The starting design is an antibody Fv that lies across the helices of its target, a DUF465 domain-containing protein from Alphaproteobacteria. All three light-chain CDR loops touch the target, as do heavy CDR-H2 and CDR-H3.

The target: MGLNGIVERLDKYQKRVASGRAEKIKPHHIQKAIEKLTAKEVELVAELAGVTKPSKRLRFEEKISMIQKQVERAKWLAQQI

The starting design: VH: EVKLEESGGGLVQPGGSMKLSCVASGIDISEYATSWVRQSPEKGLEWVAEIRKFLGRDATHYAASVKGRFTISRDDSKSSVYLQMNNLRPEDTGIYYCTTNGPYPGYMSYWGQGTSLTVSS VL: DIVLTQSPASLAVSLGQRATISCRASESVSFLGRQYFNWFQQRPGQPPKLLIYAASYLASGVPARFSGSGSGTDFSLNIHPMEEDDTAMYFCQQDMTFLLTFGGGTKLEIK

Predicted complex (target, then binder):
């Protein structure tokens, strides 16, 4: 499953928690999402180290931040189940 | 429950300084982005500054209109976020809200009631 | 900065009818298939309240008469049927970049 699919699944799971329908959320799906998103974060951080142009560095940092937001959400979802 | 409470607003003359405080309870503010957002009749809602953990460190970002004049900071031991405002201008007048992204993920889900700042002669 | 252009600035709608508010972003707010685009409601004398996140997902406790749509740069908020409690300011917002921006707001009231 690609990162787009993982993010979409987290959106759906968050909606389920908000509606009190968390019983069908599988913990291993959340753990796998954390693993893949964290791996992408590590990859982007490594690439950032080689980027010197300020506008390109800013873009990389924004992508890292958006990935971190998804990891935060996944950890929050894990606490709800 | 998450609760945010701002304080420190008031009346100040142009060129003056003011420090706003936001005390949080029910949330670990070291784990989530916290922002100041201000509101005036002329400009509506305007994001001012944020502080967040980024790559193991605190990162800060500022709106162009306040960069160089305002400083956001966080004291984890007091569960507080601050906004130091220097060289205040009449256009800085407004209601200042503290808002945080967590623990409900990523959406400025929690807001304080705001503290009023008036910059006038 | 990503500029959000909200329209109309003011809108009056009869009870039971449809209100539609538009917001256009100066550049895409999509990343990995997610729209970093939100709607806020602000009733008189209150702080803003999150209404819709990720363009189309209702925040907790928000009634189903609210809906959001759009992707990339063009977004809409719909309210149907319009109720008295919906009289408020509505703001769009993007959180794609570190420099978060809001739309100029739409005043919605009963006609």
């Amino acid at each position: 499953m690609g990162l787009n699919g993982i993010v979409e699944r987290l959106d759906k799971y968050q909606k389920r928690v908000a509606s009190g329908r968390a019983e069908k959320i599988k913990p291993h799906h959340i753990q796998k999402a954390i693993e893949k998103l964290t791996a992408k974060e590590v990859e982007l951080v490594a690439e950032l180290a080689g980027v010197t142009k300020p506008s390109k560095r800013l873009r990389f940092e924004e992508k890292i931040s958006m990935i971190q937001k998804q990891v935060e959400r996944a950890k929050w979802l894990a606490q709800q189940i | 429950e998450v609760k945010l409470e701002e304080s420190g607003g008031g009346l100040v003359q142009p060129g003056g300084s003011m420090k706003l405080s936001c005390v949080a309870s029910g949330i670990d503010i070291s784990e989530y982005a916290t922002s100041w957002v201000r509101q005036s009749p002329e400009k509506g809602l305007e994001w001012v500054a944020e502080i967040r953990k980024f790559l193991g460190r605190d990162a800060t970002h500022y709106a162009a209109s306040v960069k160089g004049r305002f400083t956001i900071s966080r004291d984890d031991s007091k569960s507080s976020v601050y906004l130091q405002m220097n060289n205040l201008r009449p256009e800085d007048t407004g209601i200042y809200y503290c808002t945080t992204n967590g623990p409900y993920p990523g959406y400025m889900s929690y807001w304080g009631q705001g503290t009023s700042l008036t910059v006038s002669s | 900065d990503i500029v959000l252009t909200q329209s109309p600035a003011s809108l009056a709608v009869s009870l039971g009818q449809r209100a539609t508010i538009s917001c256009r972003a100066s550049e895409s707010v999509s990343f990995l298939g997610r729209q970093y685009f939100n709607w806020f409601q602000q009733r008189p004398g209150q702080p803003p309240k999150l209404l819709i996140y990720a363009a189309s997902y209702l925040a907790s406790g928000v009634p189903a008469r609210f809906s959001g749509s759009g992707s990339g740069t063009d977004f809409s908020l719909n309210i149907h049927p319009m109720e008295e409690d919906d009289t408020a300011m509505y703001f769009c917002q993007q959180d794609m970049t570190f420099l978060l921006t809001f739309g100029g707001g739409t005043k919605l009231e009963i006609k």

Numbering runs sequentially along each chain, without an antibody numbering scheme. Light CDR-L1 covers target Met66 and Ile67, CDR-L2 meets Asp11 and Lys15, and CDR-L3 lies around Glu62. Heavy CDR-H2 reaches target Ile64, and CDR-H3 rests on Trp76. Every structure and outcome here is a computed prediction, with nothing measured. Each round is compared with the best design so far, the incumbent.

Light Phe98, in CDR-L3, lies against target Leu58, Glu61, Glu62 and Ser65, with a backbone hydrogen bond to Glu62. Which binds more strongly, the incumbent or a variant taking Phe98 to Ser? The incumbent, by a wide predicted margin. The variant finds no reliable pose, perhaps because serine offers too little nonpolar surface.

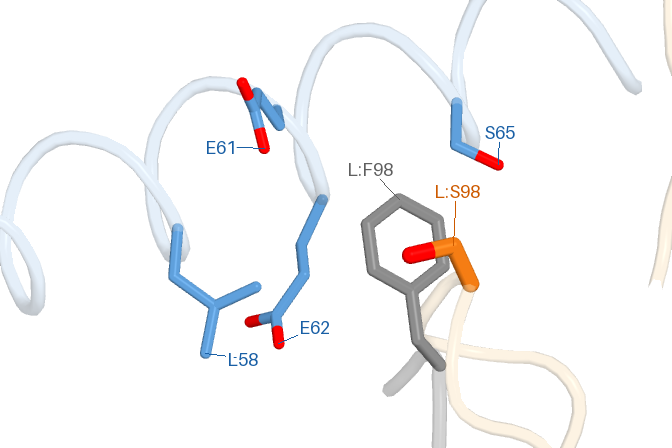
Light Phe98 to Ser beside target Leu58, Glu61, Glu62 and Ser65, with the old side chain gray, the new one orange and the target blue. Here and below, any dashes link polar atoms that lie close in one sampled model; the discussion ignores those that don't recur across predictions.

Heavy Asn101, in CDR-H3, has no lasting contact with the target. What verdict describes the effect of Asn101 to Thr? Improvement, the prediction says, and this becomes the incumbent. Threonine makes no lasting contact either, but heavy Tyr104 gains a hydrogen bond to target Gln14, heavy Leu55 reaches Ile64, and light Leu32 reaches Val7. The branched side chain may help indirectly by settling the loop.

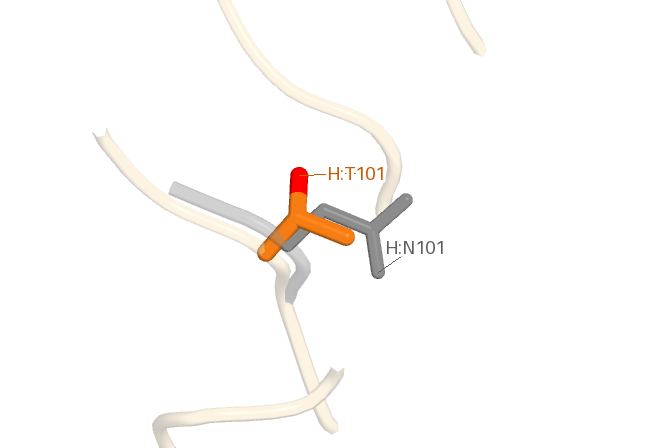
Heavy Asn101 to Thr, with the old binder laid onto the new pose and no target residue close enough to draw.

Heavy Leu55 now touches target Ile64, while light Tyr57, in CDR-L2, rests on Gln14 and Lys15 and hydrogen-bonds to the Asp11 backbone. Do heavy Leu55 to Ile and light Tyr57 to Thr make a worse binder? Yes, a far worse one is predicted. Isoleucine meets target Val45 instead, and threonine only grazes Lys15. Losing the ring may matter, but the paired mutations leave that open.

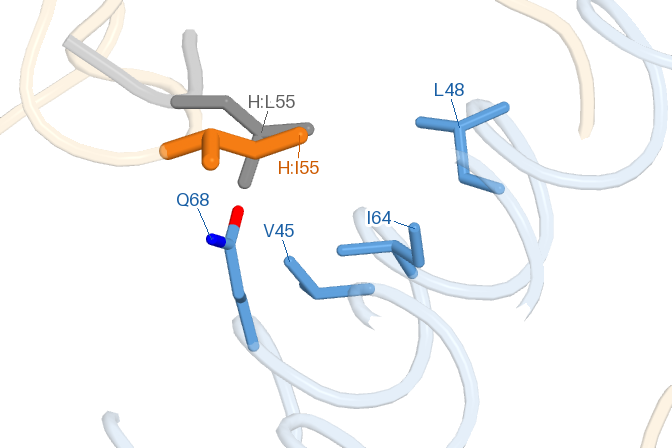
Heavy Leu55 to Ile beside target Val45, Leu48, Ile64 and Gln68.

Heavy Tyr104 lies along target Glu72, Arg73 and Trp76 and hydrogen-bonds to Gln14. Light Tyr36, in CDR-L1, touches Met66 and hydrogen-bonds to Gln70. Should we worry about heavy Tyr104 to Pro with light Tyr36 to Arg? Yes, binding is predicted to worsen. Proline touches target Gln14 and Trp76, and arginine keeps Met66, but both hydrogen bonds go. Arginine also puts positive charge near target Lys69, so either mutation could be responsible.

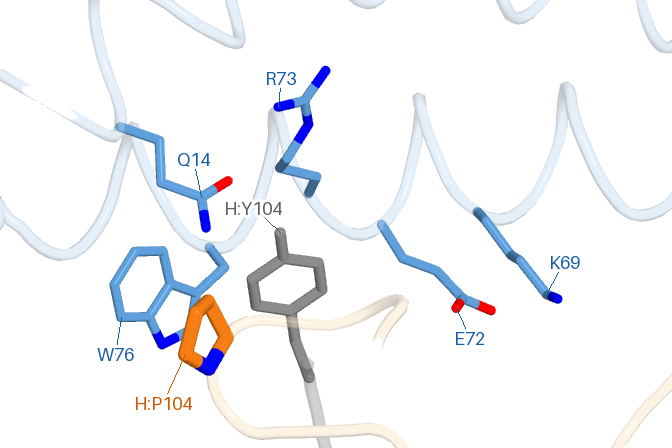
Heavy Tyr104 to Pro beside target Gln14, Lys69, Glu72, Arg73 and Trp76.

Light Phe31, in CDR-L1, spans target Lys63, Met66 and Ile67. Does Phe31 to Met bind more tightly? No, much less tightly in the model. Methionine holds only Met66, and light Tyr36 loses its bond to target Gln70. A flexible chain apparently cannot cover this patch as a broad ring does.

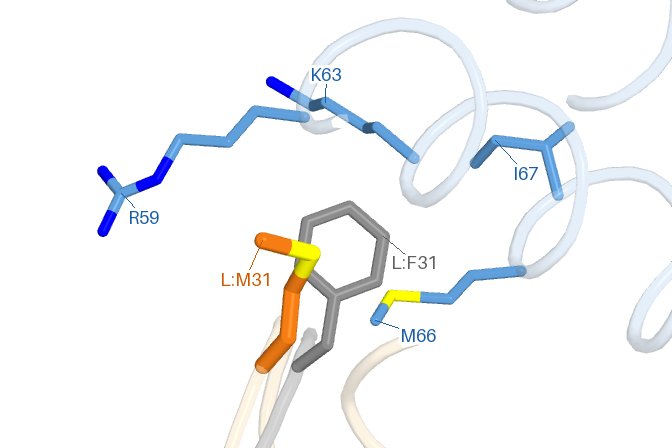
Light Phe31 to Met beside target Lys63, Met66 and Ile67.

Light Phe98 still covers target Leu58, Glu61, Glu62 and Ser65. How does Phe98 to Gly rank against the incumbent? Far below it in predicted binding. Glycine keeps no stable contact and the pose shifts, suggesting that a side chain here helps hold the binder in place.

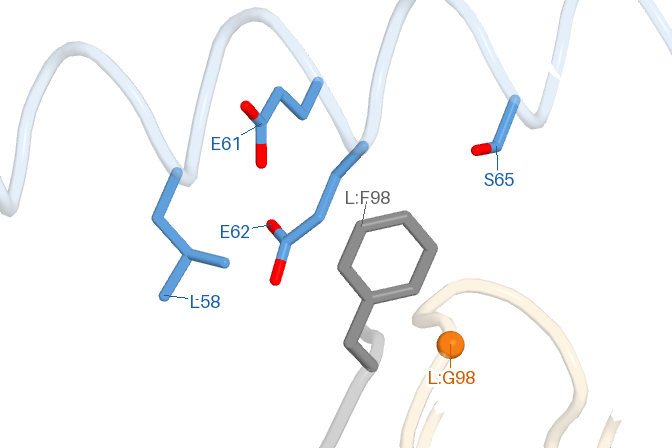
Light Phe98 to Gly beside target Leu58, Glu61, Glu62 and Ser65.

Light Tyr57 meets target Asp11, Gln14 and Lys15. What follows from Tyr57 to Asn? Decline, and a steep one by prediction. Asparagine loses hold of the target, and light Asp95 loses its salt bridge to target Lys69. A short amide probably cannot replace the ring's reach and flat surface.

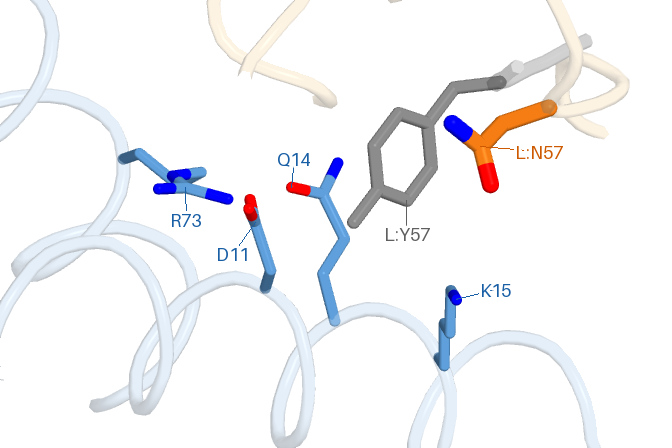
Light Tyr57 to Asn beside target Asp11, Gln14 and Lys15.

Light Tyr36 and light Met96, in CDR-L3, both touch target Met66, and the tyrosine also bonds to Gln70. Is the binder worse after Tyr36 to Thr and Met96 to Lys? Yes, it is predicted to be much worse. Threonine keeps Met66 without the Gln70 bond, while lysine scarcely reaches Met66. Charge beside a nonpolar patch may be costly, though neither mutation is tested alone.

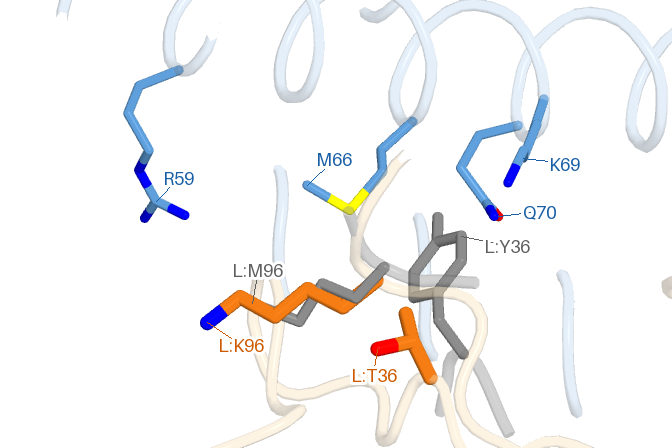
Light Tyr36 to Thr and Met96 to Lys beside target Met66, Lys69 and Gln70.

Light Arg34, in CDR-L1, forms a salt bridge with target Asp11 but also presses against the like-charged Arg73. Light Tyr57 still meets Asp11, Gln14 and Lys15. Might Arg34 to Tyr with Tyr57 to Phe wreck binding? No, the pair is expected to enhance it, and gives the new incumbent. Tyr34 lies against target Lys69, Gln70 and Arg73, while Phe57 covers Asp11, Gln14 and Lys15 without the hydrogen bond. Trading repulsion for packing plausibly helps, but the credit belongs to the pair.

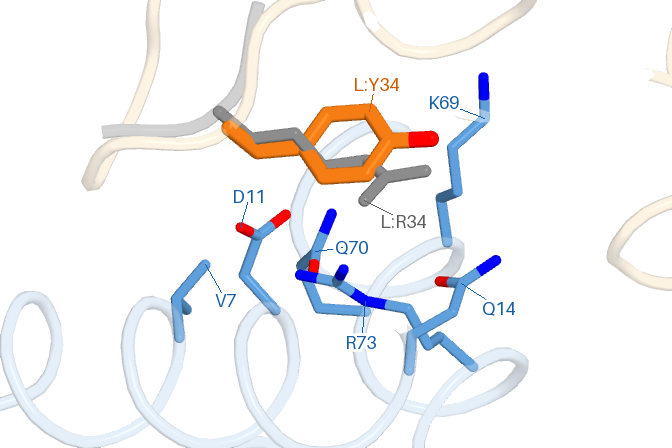
Light Arg34 to Tyr beside target Asp11, Lys69, Gln70 and Arg73.

Heavy Arg57, in CDR-H2, forms a salt bridge with target Glu61. Does Arg57 to Met tighten binding? No, predicted binding is about the same, so the incumbent stays. Methionine makes no lasting contact, which suggests the bridge is worth little.

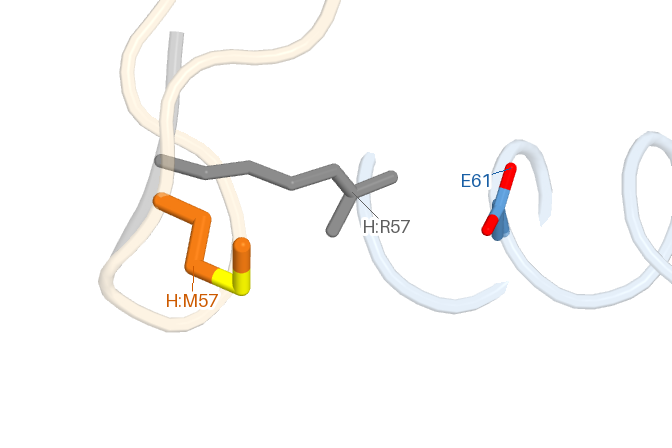
Heavy Arg57 to Met near target Glu61.

Heavy Phe54, in CDR-H2, sits on target Glu61, Ile64 and Ser65, and light Thr97, in CDR-L3, touches Glu62. Which is stronger, the incumbent or heavy Phe54 to Tyr with light Thr97 to Asp? The incumbent is predicted to be far stronger. The pose shifts, carrying the tyrosine to target Glu41, Val45 and Gln68. Aspartate gains a backbone hydrogen bond to target Lys69 but sits against the like-charged Glu62. The added hydroxyl, the repulsion or both could be at fault.

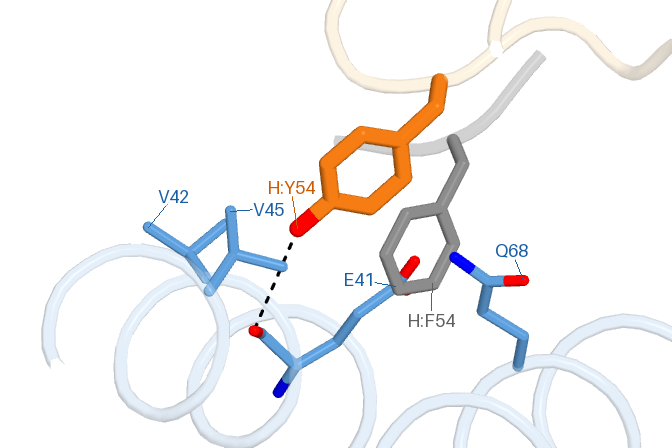
Heavy Phe54 to Tyr beside target Glu41, Val45 and Gln68, with the old binder laid onto the new pose.

Light Tyr34 rests on target Lys69, Gln70 and Arg73. Light Tyr36 touches Met66 and Lys69, hydrogen-bonding to Gln70 and the Met66 backbone. What word sums up the change from Tyr34 to Arg with Tyr36 to Leu? None, as modelled, and the incumbent stands. Arginine regains the target Asp11 bridge and the Arg73 repulsion, while leucine keeps only Met66. The contacts do not explain the tie, but it cautions against crediting Tyr34 alone for the earlier gain.

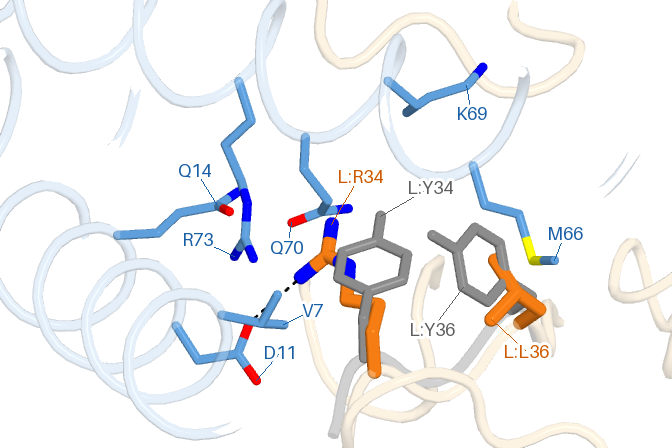
Light Tyr34 to Arg and Tyr36 to Leu beside target Asp11, Met66, Lys69, Gln70 and Arg73.

Light Phe57 covers target Asp11, Gln14 and Lys15. Does Phe57 to Trp make a worse binder? No, predicted binding is about equal, and Phe57 stays. Tryptophan keeps target Gln14 and Lys15 and trades Asp11 for Ala18. This site seems to want a ring without being particular about which.

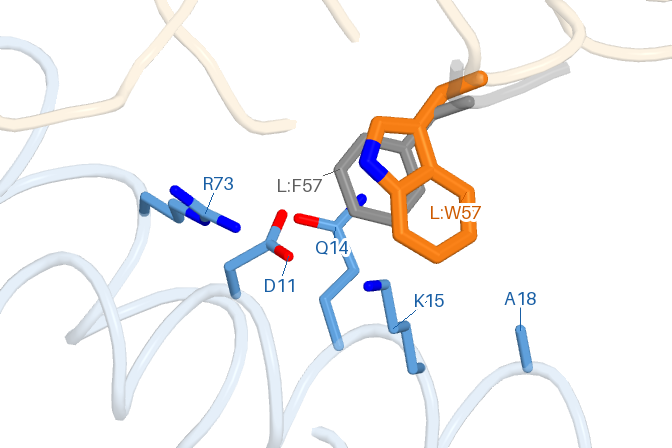
Light Phe57 to Trp beside target Asp11, Gln14, Lys15 and Ala18.

Heavy Arg57 still pairs with target Glu61. Is Arg57 to Lys cause for concern? No, it is predicted to leave binding alone, and the incumbent remains. Lysine keeps the charge but forms no stable bridge, again suggesting that the bridge is dispensable.

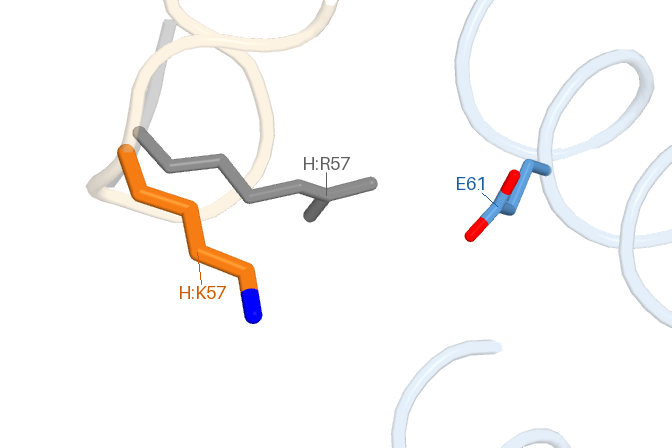
Heavy Arg57 to Lys near target Glu61.

Would heavy Arg57 to Leu, at that same bridge to target Glu61, bind more tightly? No, about as tightly in the model, so arginine stays. Leucine does not engage the target. Perhaps water competes well enough for these charges that their pairing adds little.

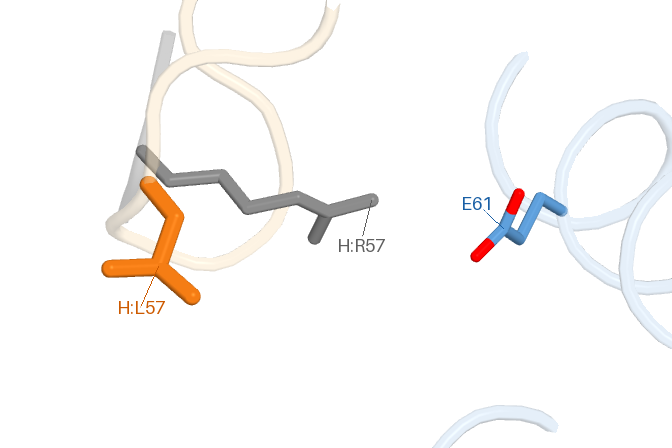
Heavy Arg57 to Leu near target Glu61.

Light Tyr36 touches target Met66 and Lys69 and bonds to Gln70 and the Met66 backbone. Which ranks higher, Tyr36 to Trp or the incumbent? Neither; they look equivalent in predicted binding, and Tyr36 stays. Tryptophan keeps the packing without either hydrogen bond, and light Asp95 loses its bridge to target Lys69. Nonpolar bulk may matter more here than those polar links.

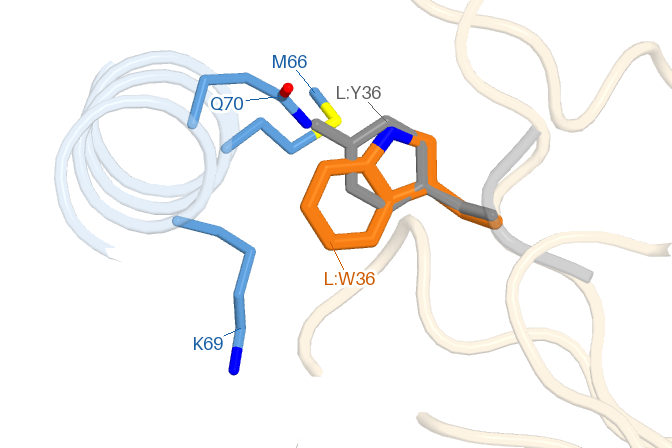
Light Tyr36 to Trp beside target Met66, Lys69 and Gln70.

Heavy Arg52, in CDR-H2, only brushes target Ser65, while heavy Arg57 bridges to Glu61. What is the effect of Arg52 to His with Arg57 to Ser? Negligible, by prediction, and the incumbent holds. Neither replacement makes a lasting contact, so both arginines appear peripheral.

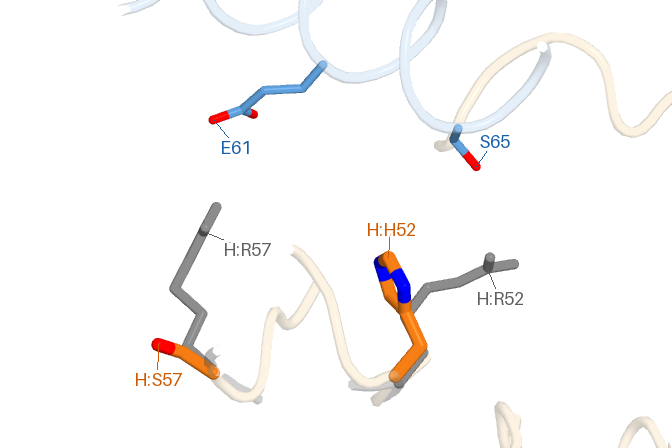
Heavy Arg52 to His and Arg57 to Ser near target Glu61 and Ser65.

Light Phe98 retains target Leu58, Glu61, Glu62 and Ser65. Is the binder worse after Phe98 to Thr? No, it is predicted to bind about the same, and Phe98 stays. Threonine keeps Leu58, Glu62 and the backbone hydrogen bond, while heavy Arg52 and His61 pick up target Glu61. Its methyl group may supply packing that serine and glycine lack, although those were tried on earlier incumbents.

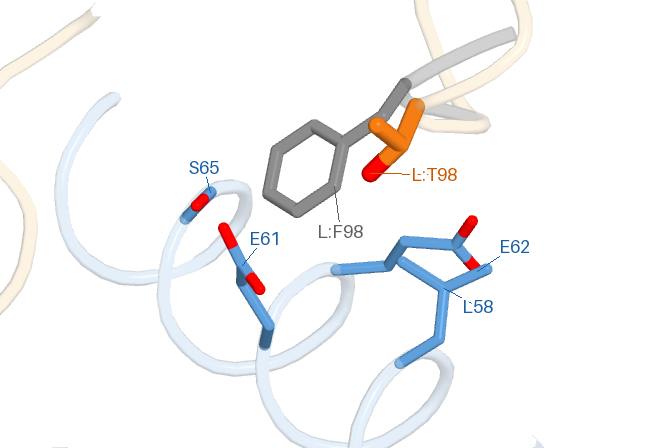
Light Phe98 to Thr beside target Leu58, Glu61, Glu62 and Ser65.

The best design overall carries heavy Asn101 to Thr, light Arg34 to Tyr and light Tyr57 to Phe. It is predicted to bind far better than the start, with a confidently modelled interface.

Its sequence: VH: EVKLEESGGGLVQPGGSMKLSCVASGIDISEYATSWVRQSPEKGLEWVAEIRKFLGRDATHYAASVKGRFTISRDDSKSSVYLQMNNLRPEDTGIYYCTTTGPYPGYMSYWGQGTSLTVSS VL: DIVLTQSPASLAVSLGQRATISCRASESVSFLGYQYFNWFQQRPGQPPKLLIYAASFLASGVPARFSGSGSGTDFSLNIHPMEEDDTAMYFCQQDMTFLLTFGGGTKLEIK

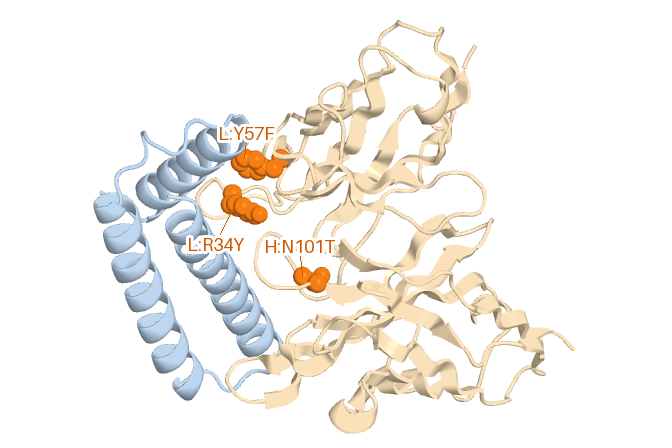
The whole final complex, with the target pale blue, the binder pale orange and side chains that differ from the start as orange spheres.

So what does this target want? The predictions favor broad side chains laid against its helices: phenylalanine at light 31 over target Lys63, Met66 and Ile67, and an aromatic ring at light 57 over Gln14 and Lys15. Light 98 needs enough side chain to reach target Leu58 and Glu62, whether phenylalanine or threonine. Light 36 accepts bulky, uncharged residues against target Met66. Threonine is favored at heavy 101, despite making no steady contact.

Heavy Phe54 on target Ile64, heavy Tyr104 along Arg73 and Trp76, and light Tyr34 beside Gln70 also carry the modelled interface, though each was changed only in pairs. Heavy 57 tolerates varied side chains, with or without its salt bridge. The predictions disfavor methionine at light 31, small polar residues at light 57, and serine or glycine at light 98. More tentatively, they argue against adding positive charge near target Met66 and Lys69 or negative charge beside Glu62.